Engineer: The target is ribonuclease VapC: MILVDTSAWIDFFRGRRPLAEMVQQSLEANQVAICGPVMTEILRGFKSEKERNVVLPLLEGCRFLSQPDRLWEDAGNCGFHLRRIGKTVKTLDLLIACYAMAHSATILTSDGDFALMKKAGLDIGILP

The starting nanobody, numbered sequentially like the target, is: QVQLVETGGGLVQAGGSLRLSCAASGNTSRVLMMGWFRQAPGKQRELVAAIYFRTVTYYADSVKGRFTISRDNTKGSVYLQMNSLKPEDTAVYYCAAFFFREDEGLVAYWGRGTQVTVSS

Co-folded model of the target and the binder:
Amino acid sequence: MILVDTSAWIDFFRGRRPLAEMVQQSLEANQVAICGPVMTEILRGFKSEKERNVVLPLLEGCRFLSQPDRLWEDAGNCGFHLRRIGKTVKTLDLLIACYAMAHSATILTSDGDFALMKKAGLDIGILP
Amino acid sequence: QVQLVETGGGLVQAGGSLRLSCAASGNTSRVLMMGWFRQAPGKQRELVAAIYFRTVTYYADSVKGRFTISRDNTKGSVYLQMNSLKPEDTAVYYCAAFFFREDEGLVAYWGRGTQVTVSS
């Protein structure tokens, strides 16, 4: 199960290799998951109703990950500990990482923040 | 740079079938989505069925189980098999192809449309 983050969705829509092809292959294999934070960013980022009407049906075909029981506390605590070692990570990326851990999903991303989180000890898988 | 031409529309009795064809010319490699939209008088254009990439399909709830979309990836042609047609399916049906262009965002090419009329 592959949790596609917002950066990978953007690369996909813009045809930017290599993530565009990886997202395409994951969609064709029916392996794509989406979480609330990612859905929120995509929905607010549509530039037109035309984009919404084309993209939204595709997202609705993905597996929607349920909110983890301790999402807010775990994300907040993770952000606190990262800051103490000199790393500042966006709140949405913390939330995405918590979804990935709770659902044992691998994160498909071009955002370097997830690699920083993994190096800092978060038990997350990252693609590529 | 892509041209789309629909054929196969017409008048049919309720319960009947039609097969719409969309001939594509130009470069259809890297298409994000090809699909069929419809517009009934006084209504907004709605997505009916789509193929994302080569194999990922979508159907509107109103047509699930009755309509089947398919694509010839070598020719770039798209087809819509419409079975068990209802008067509510009466509309102009448009073939569309959507591409992402880095400078322009999501760009659409549309056919001229073909009329489908389902009589009771």
């Amino acid at each position: 199960m592959i949790l596609v983050d917002t950066s990978a969705w953007i690369d996909f829509f813009r045809g930017r290799r290599p993530l565009a092809e990886m997202v395409q292959q994951s969609l064709e294999a029916n392996q794509v998951a989406i979480c609330g934070p990612v859905m929120t960013e995509i929905l607010r980022g549509f530039k037109s109703e035309k984009e919404r009407n084309v993209v939204l049906p595709l997202l609705e075909g993905c597996r929607f990950l349920s909110q983890p029981d301790r999402l807010w506390e775990d994300a907040g605590n993770c952000g606190f500990h990262l800051r103490r070692i000199g790393k500042t990570v966006k709140t949405l990326d913390l939330l995405i990482a918590c979804y990935a851990m709770a659902h044992s999903a691998t994160i498909l991303t071009s955002d370097g923040d997830f690699a920083l989180m993994k190096k800092a000890g978060l038990d997350i898988g990252i693609l590529p | 740079q892509v041209q789309l031409v629909e054929t196969g529309g017409g008048l049919v009795q309720a319960g009947g079938s039609l097969r719409l064809s969309c001939a594509a010319s130009g470069n259809t490699s890297r298409v994000l989505m090809m699909g069929w939209f419809r517009q009934a008088p006084g209504k907004q254009r709605e997505l009916v069925a789509a193929i994302y990439f080569r194999t990922v399909t979508y159907y509107a709830d109103s047509v699930k189980g009755r309509f089947t979309i398919s694509r010839d990836n070598t020719k770039g042609s798209v087809y819509l098999q419409m079975n068990s047609l209802k008067p509510e399916d009466t509309a102009v049906y448009y073939c569309a192809a959507f591409f992402f262009r880095e400078d322009e965002g999501l760009v659409a090419y549309w056919g001229r449309g073909t009329q489908v009329t389902v009589s009771s």

Analyst: All structures and outcomes here are model predictions, so experiments might show something different.

Engineer: Binder Arg54, in CDR2, only grazes target Gln24. Could arginine 54 to tyrosine boost binding?

Analyst: No, it is predicted to reduce binding. No reliable pose emerges, so contacts can't explain why, though a rigid ring may suit this polar edge poorly.

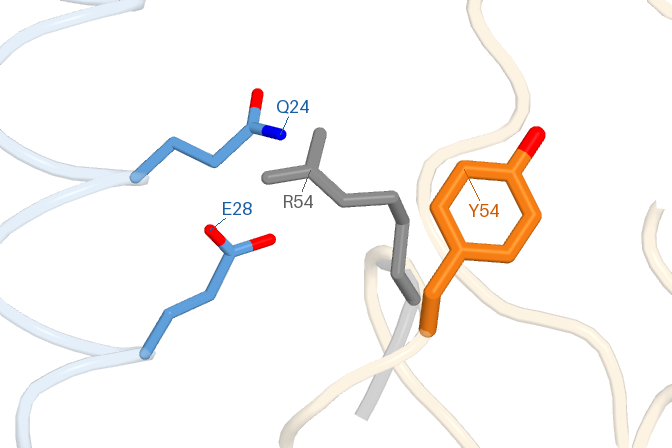
Arginine 54 to tyrosine, overlaid on the template's pose, with the old side chain gray, the new one orange, and target Gln24 and Glu28 blue. Here and below, any dashes link polar atoms that lie close in one sampled model; the text follows the consensus of the predictions, so the two can differ.

Engineer: In CDR3, Phe98 rests on target Val54. Is the phenylalanine 98 to glutamine variant a stronger binder?

Analyst: No, it is modelled as weaker, and its placement is uncertain. A polar amide is probably a poor cover for the target's valine.

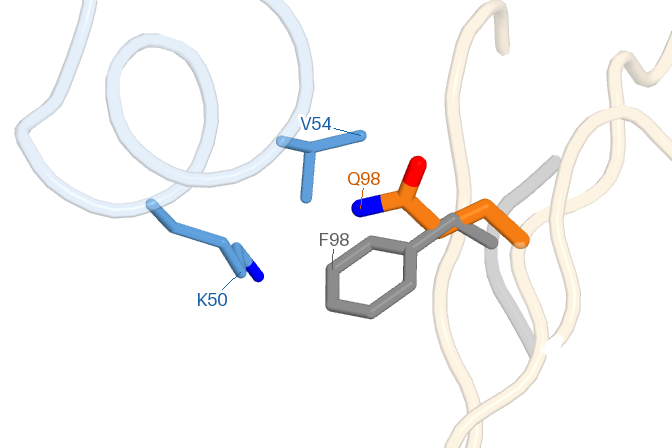
Phenylalanine 98 to glutamine, overlaid on the template's pose, beside target Lys50 and Val54.

Engineer: Val56, in CDR2, leans on target Leu27. How would you describe the impact of valine 56 to lysine?

Analyst: Negligible, the predictions suggest. The binder shifts, leaving the lysine brushing target Asn30 and Gly61. Binder Arg30 gains a salt bridge to target Glu21, binder Phe53 meets target Glu28, and binder Tyr52 replaces framework Leu47 against target Pro57. These gains may offset the lost packing.

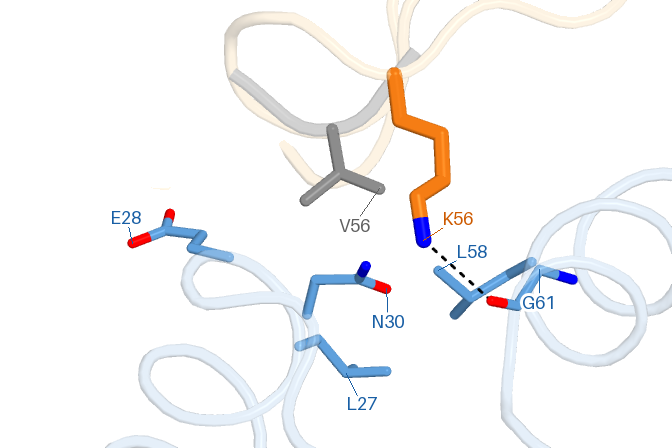
Valine 56 to lysine, with target Leu27, Asn30 and Gly61.

Engineer: Phe53, in CDR2, sits against target Phe12 and Gln24. Is binding better after phenylalanine 53 to valine, or not?

Analyst: Not better; predicted binding is about unchanged. Valine reaches both residues too, so the ring seems dispensable.

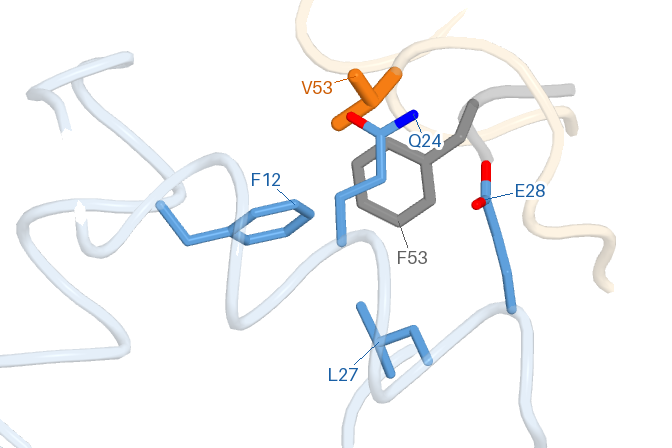
Phenylalanine 53 to valine, with target Phe12 and Gln24.

Engineer: Back to binder Arg54, skimming target Gln24. Briefly, what does arginine 54 to lysine do?

Analyst: It has essentially no computed effect. Lysine makes no lasting contact but, unlike tyrosine, stays flexible and positive, which may explain the tolerance.

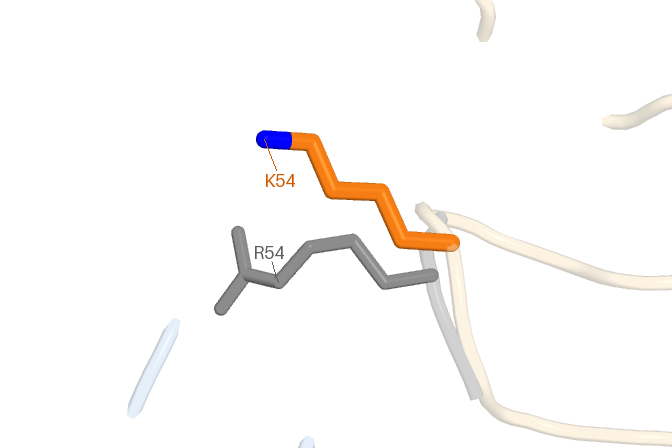
Arginine 54 to lysine, with the old binder overlaid on the new pose.

Engineer: Tyr52, in CDR2, lies against target Val54 and Leu58 and hydrogen-bonds to that valine's backbone. Would tyrosine 52 to glutamate be a gain or a loss?

Analyst: A large predicted loss, with no dependable pose. Glutamate removes the ring and would probably bury a charge against hydrophobic side chains.

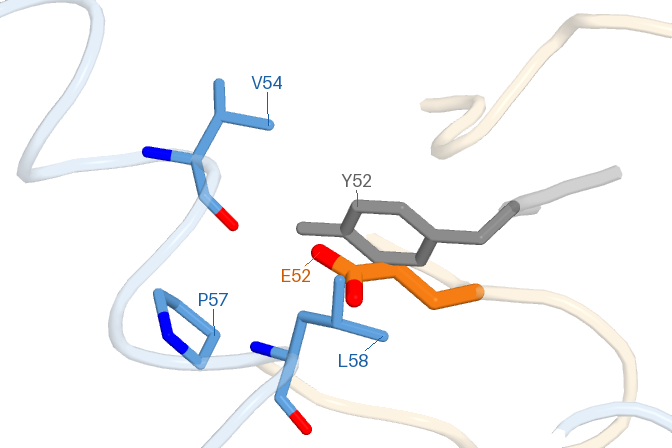
Tyrosine 52 to glutamate, with target Val54, Pro57 and Leu58.

Engineer: Leu32, in CDR1, hardly reaches target Val54. Could leucine 32 to phenylalanine boost binding?

Analyst: Yes, predicted binding rises greatly. The ring settles against target Phe13, Val54, Val55 and Leu58, although binder Leu47 leaves target Pro57. It apparently fills a hydrophobic hollow between helices that leucine left open. This variant becomes the template.

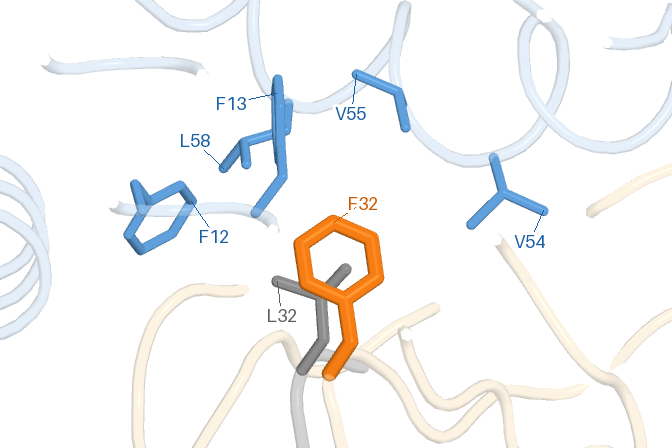
Leucine 32 to phenylalanine, with target Phe13, Val54, Val55 and Leu58.

Engineer: Binder Phe53 still contacts target Phe12 and Gln24. Is the phenylalanine 53 to glycine variant a stronger binder?

Analyst: Yes, it is modelled as stronger. Glycine only brushes target Gln24, but neighbouring binder Arg54 now lies against that glutamine, makes a backbone hydrogen bond with it, and forms a salt bridge to target Glu28. Removing the side chain probably lets the loop settle closer. The template now carries Phe32 and Gly53.

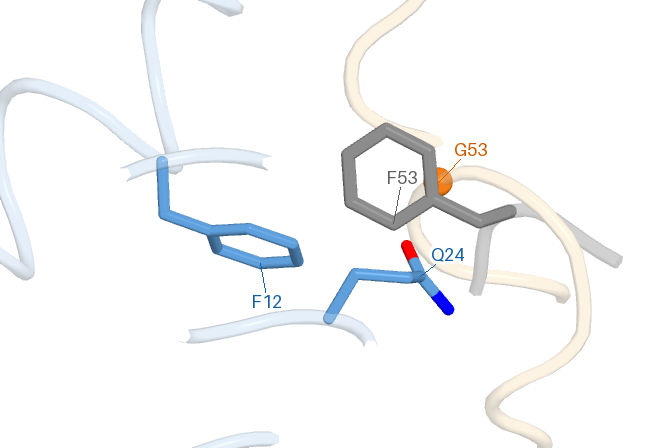
Phenylalanine 53 to glycine, with target Phe12 and Gln24.

Engineer: Leu106, in CDR3, touches target Lys50, Glu51 and Val54, with a backbone hydrogen bond to Glu51. What is the impact of leucine 106 to glycine?

Analyst: Negligible, by prediction. The hydrogen bond survives without the side chain. Binder Phe32 loses target Leu58, but binder Leu47, Tyr52 and Phe98 pick up target Pro57, Val54 and Glu51 respectively, perhaps compensating.

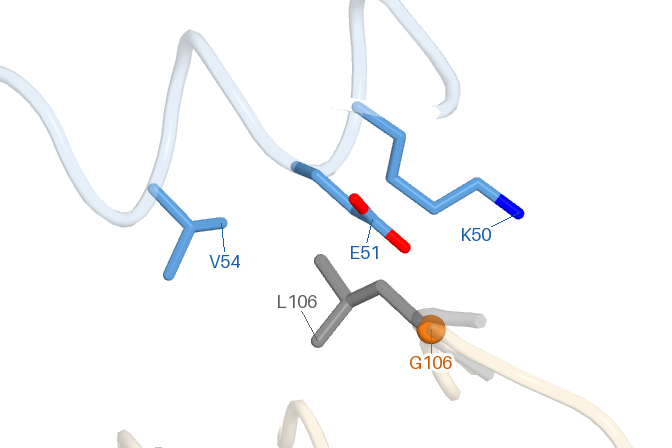
Leucine 106 to glycine, with target Lys50, Glu51 and Val54.

Engineer: From that same leucine and its contacts, is binding better after leucine 106 to methionine, or not?

Analyst: Not better; it is expected to stay level. Methionine keeps those contacts and adds a backbone hydrogen bond to target Lys50, while binder Arg54 loses its own to target Gln24. Side-chain identity seems to matter little here, and the template keeps leucine.

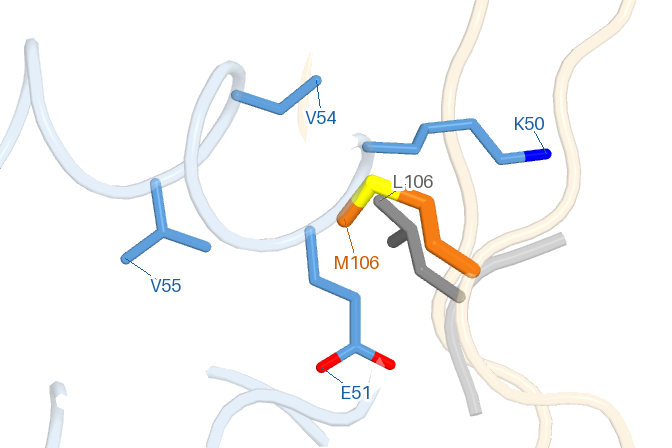
Leucine 106 to methionine, with target Lys50, Glu51, Val54 and Val55.

Engineer: Binder Gly53 just grazes target Gln24. Briefly, what does glycine 53 to alanine do?

Analyst: It impairs predicted binding. Alanine meets target Gln24 and Leu27, but binder Arg54 loses its hold on Gln24 and a salt bridge to target Glu21. Even a methyl group seems to disturb the arrangement glycine allows.

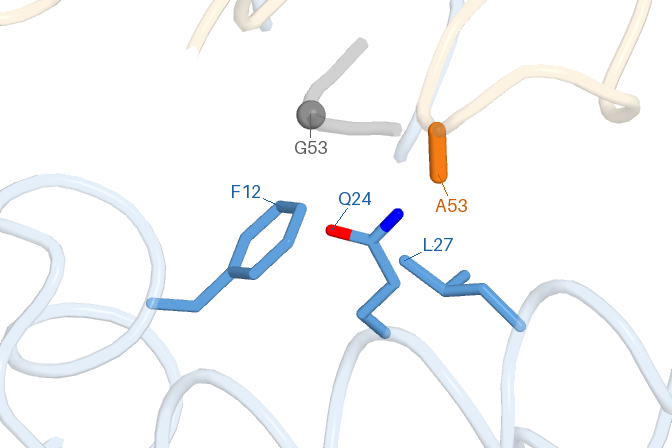
Glycine 53 to alanine, with target Phe12, Gln24 and Leu27.

Engineer: Binder Val56 rests on target Leu27. Would valine 56 to isoleucine be a gain or a loss?

Analyst: A computed gain. Isoleucine keeps target Leu27 and reaches Glu28, while binder Phe100 gains contact with target Arg14. The extra carbon probably extends the fit while preserving the branched shape. Ile56 joins the template.

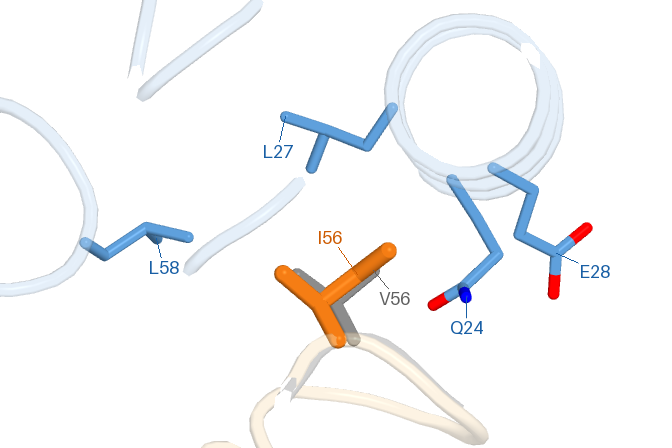
Valine 56 to isoleucine, with target Leu27 and Glu28.

Engineer: With binder Ile56 against target Leu27 and Glu28, could isoleucine 56 to methionine boost binding?

Analyst: No, predicted binding falls sharply. Methionine lies against target Leu58 and Gly61 instead, and binder Thr55 loses its hydrogen bond to target Glu28. Leaving target Leu27 is probably costly. Lysine left it too, but in an earlier template and with a shift that may have compensated.

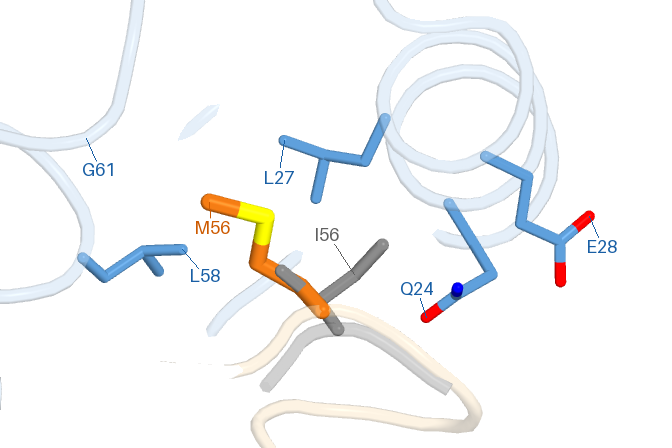
Isoleucine 56 to methionine, with target Leu27, Glu28, Leu58 and Gly61.

Engineer: Binder Tyr52 now touches target Leu58 and still bonds to the backbone of target Val54. Is the tyrosine 52 to lysine variant a stronger binder?

Analyst: No, it is modelled as far weaker and cannot be placed reliably. Taken with glutamate, this suggests that neither charge suits this hydrophobic surface.

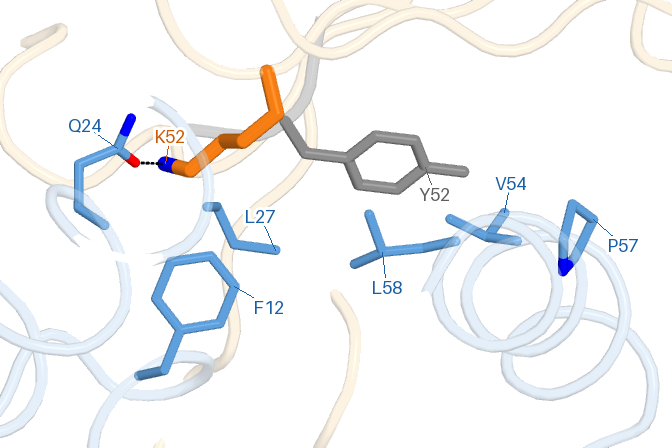
Tyrosine 52 to lysine, with target Val54, Pro57 and Leu58.

Engineer: Gly105, in CDR3, lightly brushes target Lys47 and Glu51. How would you describe the impact of glycine 105 to arginine?

Analyst: Negative, the predictions suggest. Arginine finds no stable partner. Binder Glu104 gains a salt bridge to target Arg14, but binder Phe100 loses that residue, and binder Leu106 loses its backbone bond to target Glu51. The loop's shape may depend on glycine.

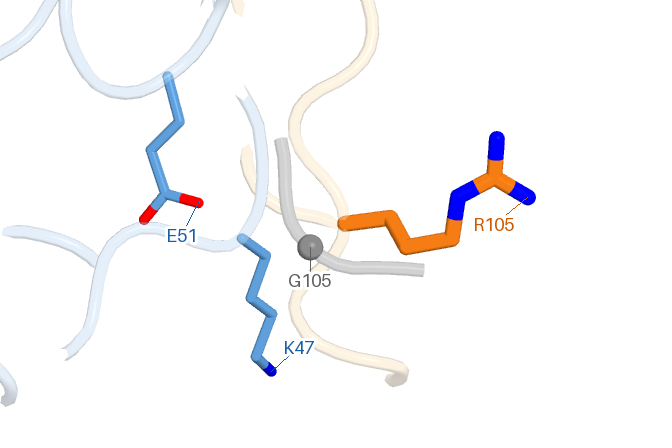
Glycine 105 to arginine, with target Lys47 and Glu51.

Engineer: Binder Phe98 now covers target Lys50 and Val54. Is binding better after phenylalanine 98 to lysine, or not?

Analyst: Not better; it is predicted to be far worse. Lysine keeps only the valine contact and may be repelled by target Lys50. As with glutamine, a polar group seems a poor substitute for the ring.

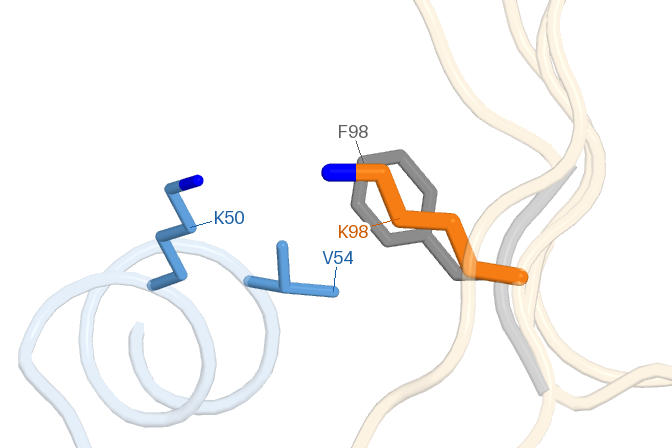
Phenylalanine 98 to lysine, with target Lys50 and Val54.

Engineer: Take binder Tyr52 again, on target Leu58 and bonded to the target's Val54 backbone. Briefly, what does tyrosine 52 to phenylalanine do?

Analyst: It severely impairs modelled binding. The ring contacts target Val54 and Leu58, but the hydrogen bond is gone, and binder Leu106 slips off target Lys50. Since the mutation removes only the hydroxyl, that bond is probably crucial.

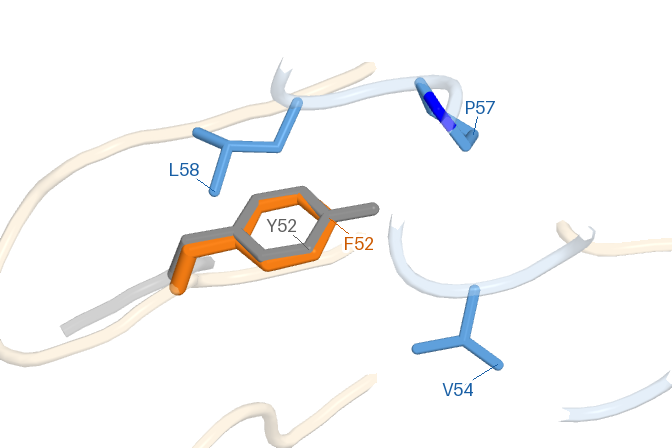
Tyrosine 52 to phenylalanine, with target Val54, Pro57 and Leu58.

Engineer: Phe100, in CDR3, nestles among target Phe13, Arg14, Glu51 and Val55. Would phenylalanine 100 to threonine be a gain or a loss?

Analyst: A large computed loss. Threonine keeps target Arg14 and hydrogen-bonds to the backbone of target Phe13, but the other packing disappears, and binder Phe32 and Leu106 both lose target Val54. The ring probably braces its neighbours as well as covering the surface.

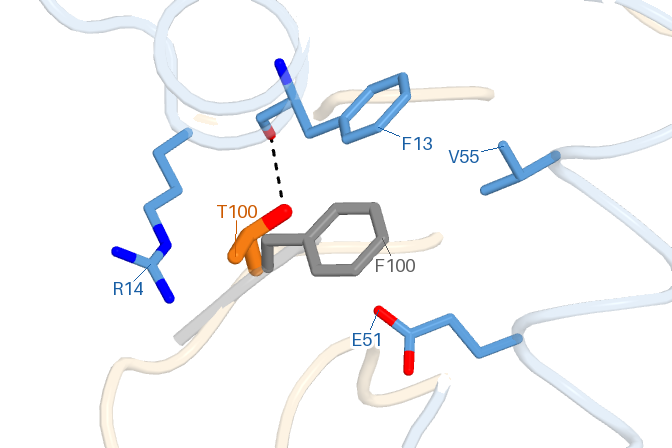
Phenylalanine 100 to threonine, with target Phe13, Arg14, Glu51 and Val55.

Engineer: Which design comes out best?

Analyst: The one combining leucine 32 to phenylalanine, phenylalanine 53 to glycine and valine 56 to isoleucine. It is predicted to bind far better than the start, with a confidently modelled interface: QVQLVETGGGLVQAGGSLRLSCAASGNTSRVFMMGWFRQAPGKQRELVAAIYGRTITYYADSVKGRFTISRDNTKGSVYLQMNSLKPEDTAVYYCAAFFFREDEGLVAYWGRGTQVTVSS

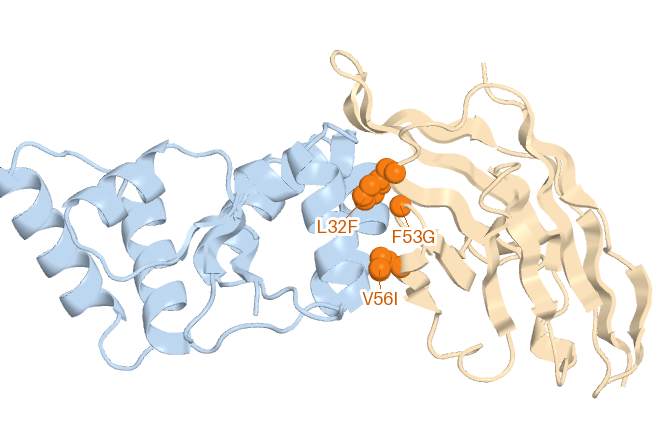
The final complex, with the target pale blue, the binder pale orange and the mutated side chains as orange spheres.

Engineer: What does this target want from a binder?

Analyst: The predictions favor aromatic rings over the hydrophobic patch formed by target Phe13, Val54, Val55 and Leu58. On the binder, that means phenylalanine at 32, 98 and 100, and tyrosine at 52, whose hydroxyl bonds to the target's backbone.

Along the target helix bearing Gln24, Leu27 and Glu28, they favor a branched isoleucine at binder position 56 and glycine at 53, which appears to let binder Arg54 reach target Glu21 and Glu28. Binder position 106 is tolerant, keeping its backbone bond with each side chain tried.

They disfavor charged or small polar replacements for the rings at binder positions 52, 98 and 100, removing the hydroxyl at 52, tyrosine at 54 and methionine at 56. They also argue against enlarging the glycines at 53 and 105, where an added side chain can cost neighbouring residues their contacts.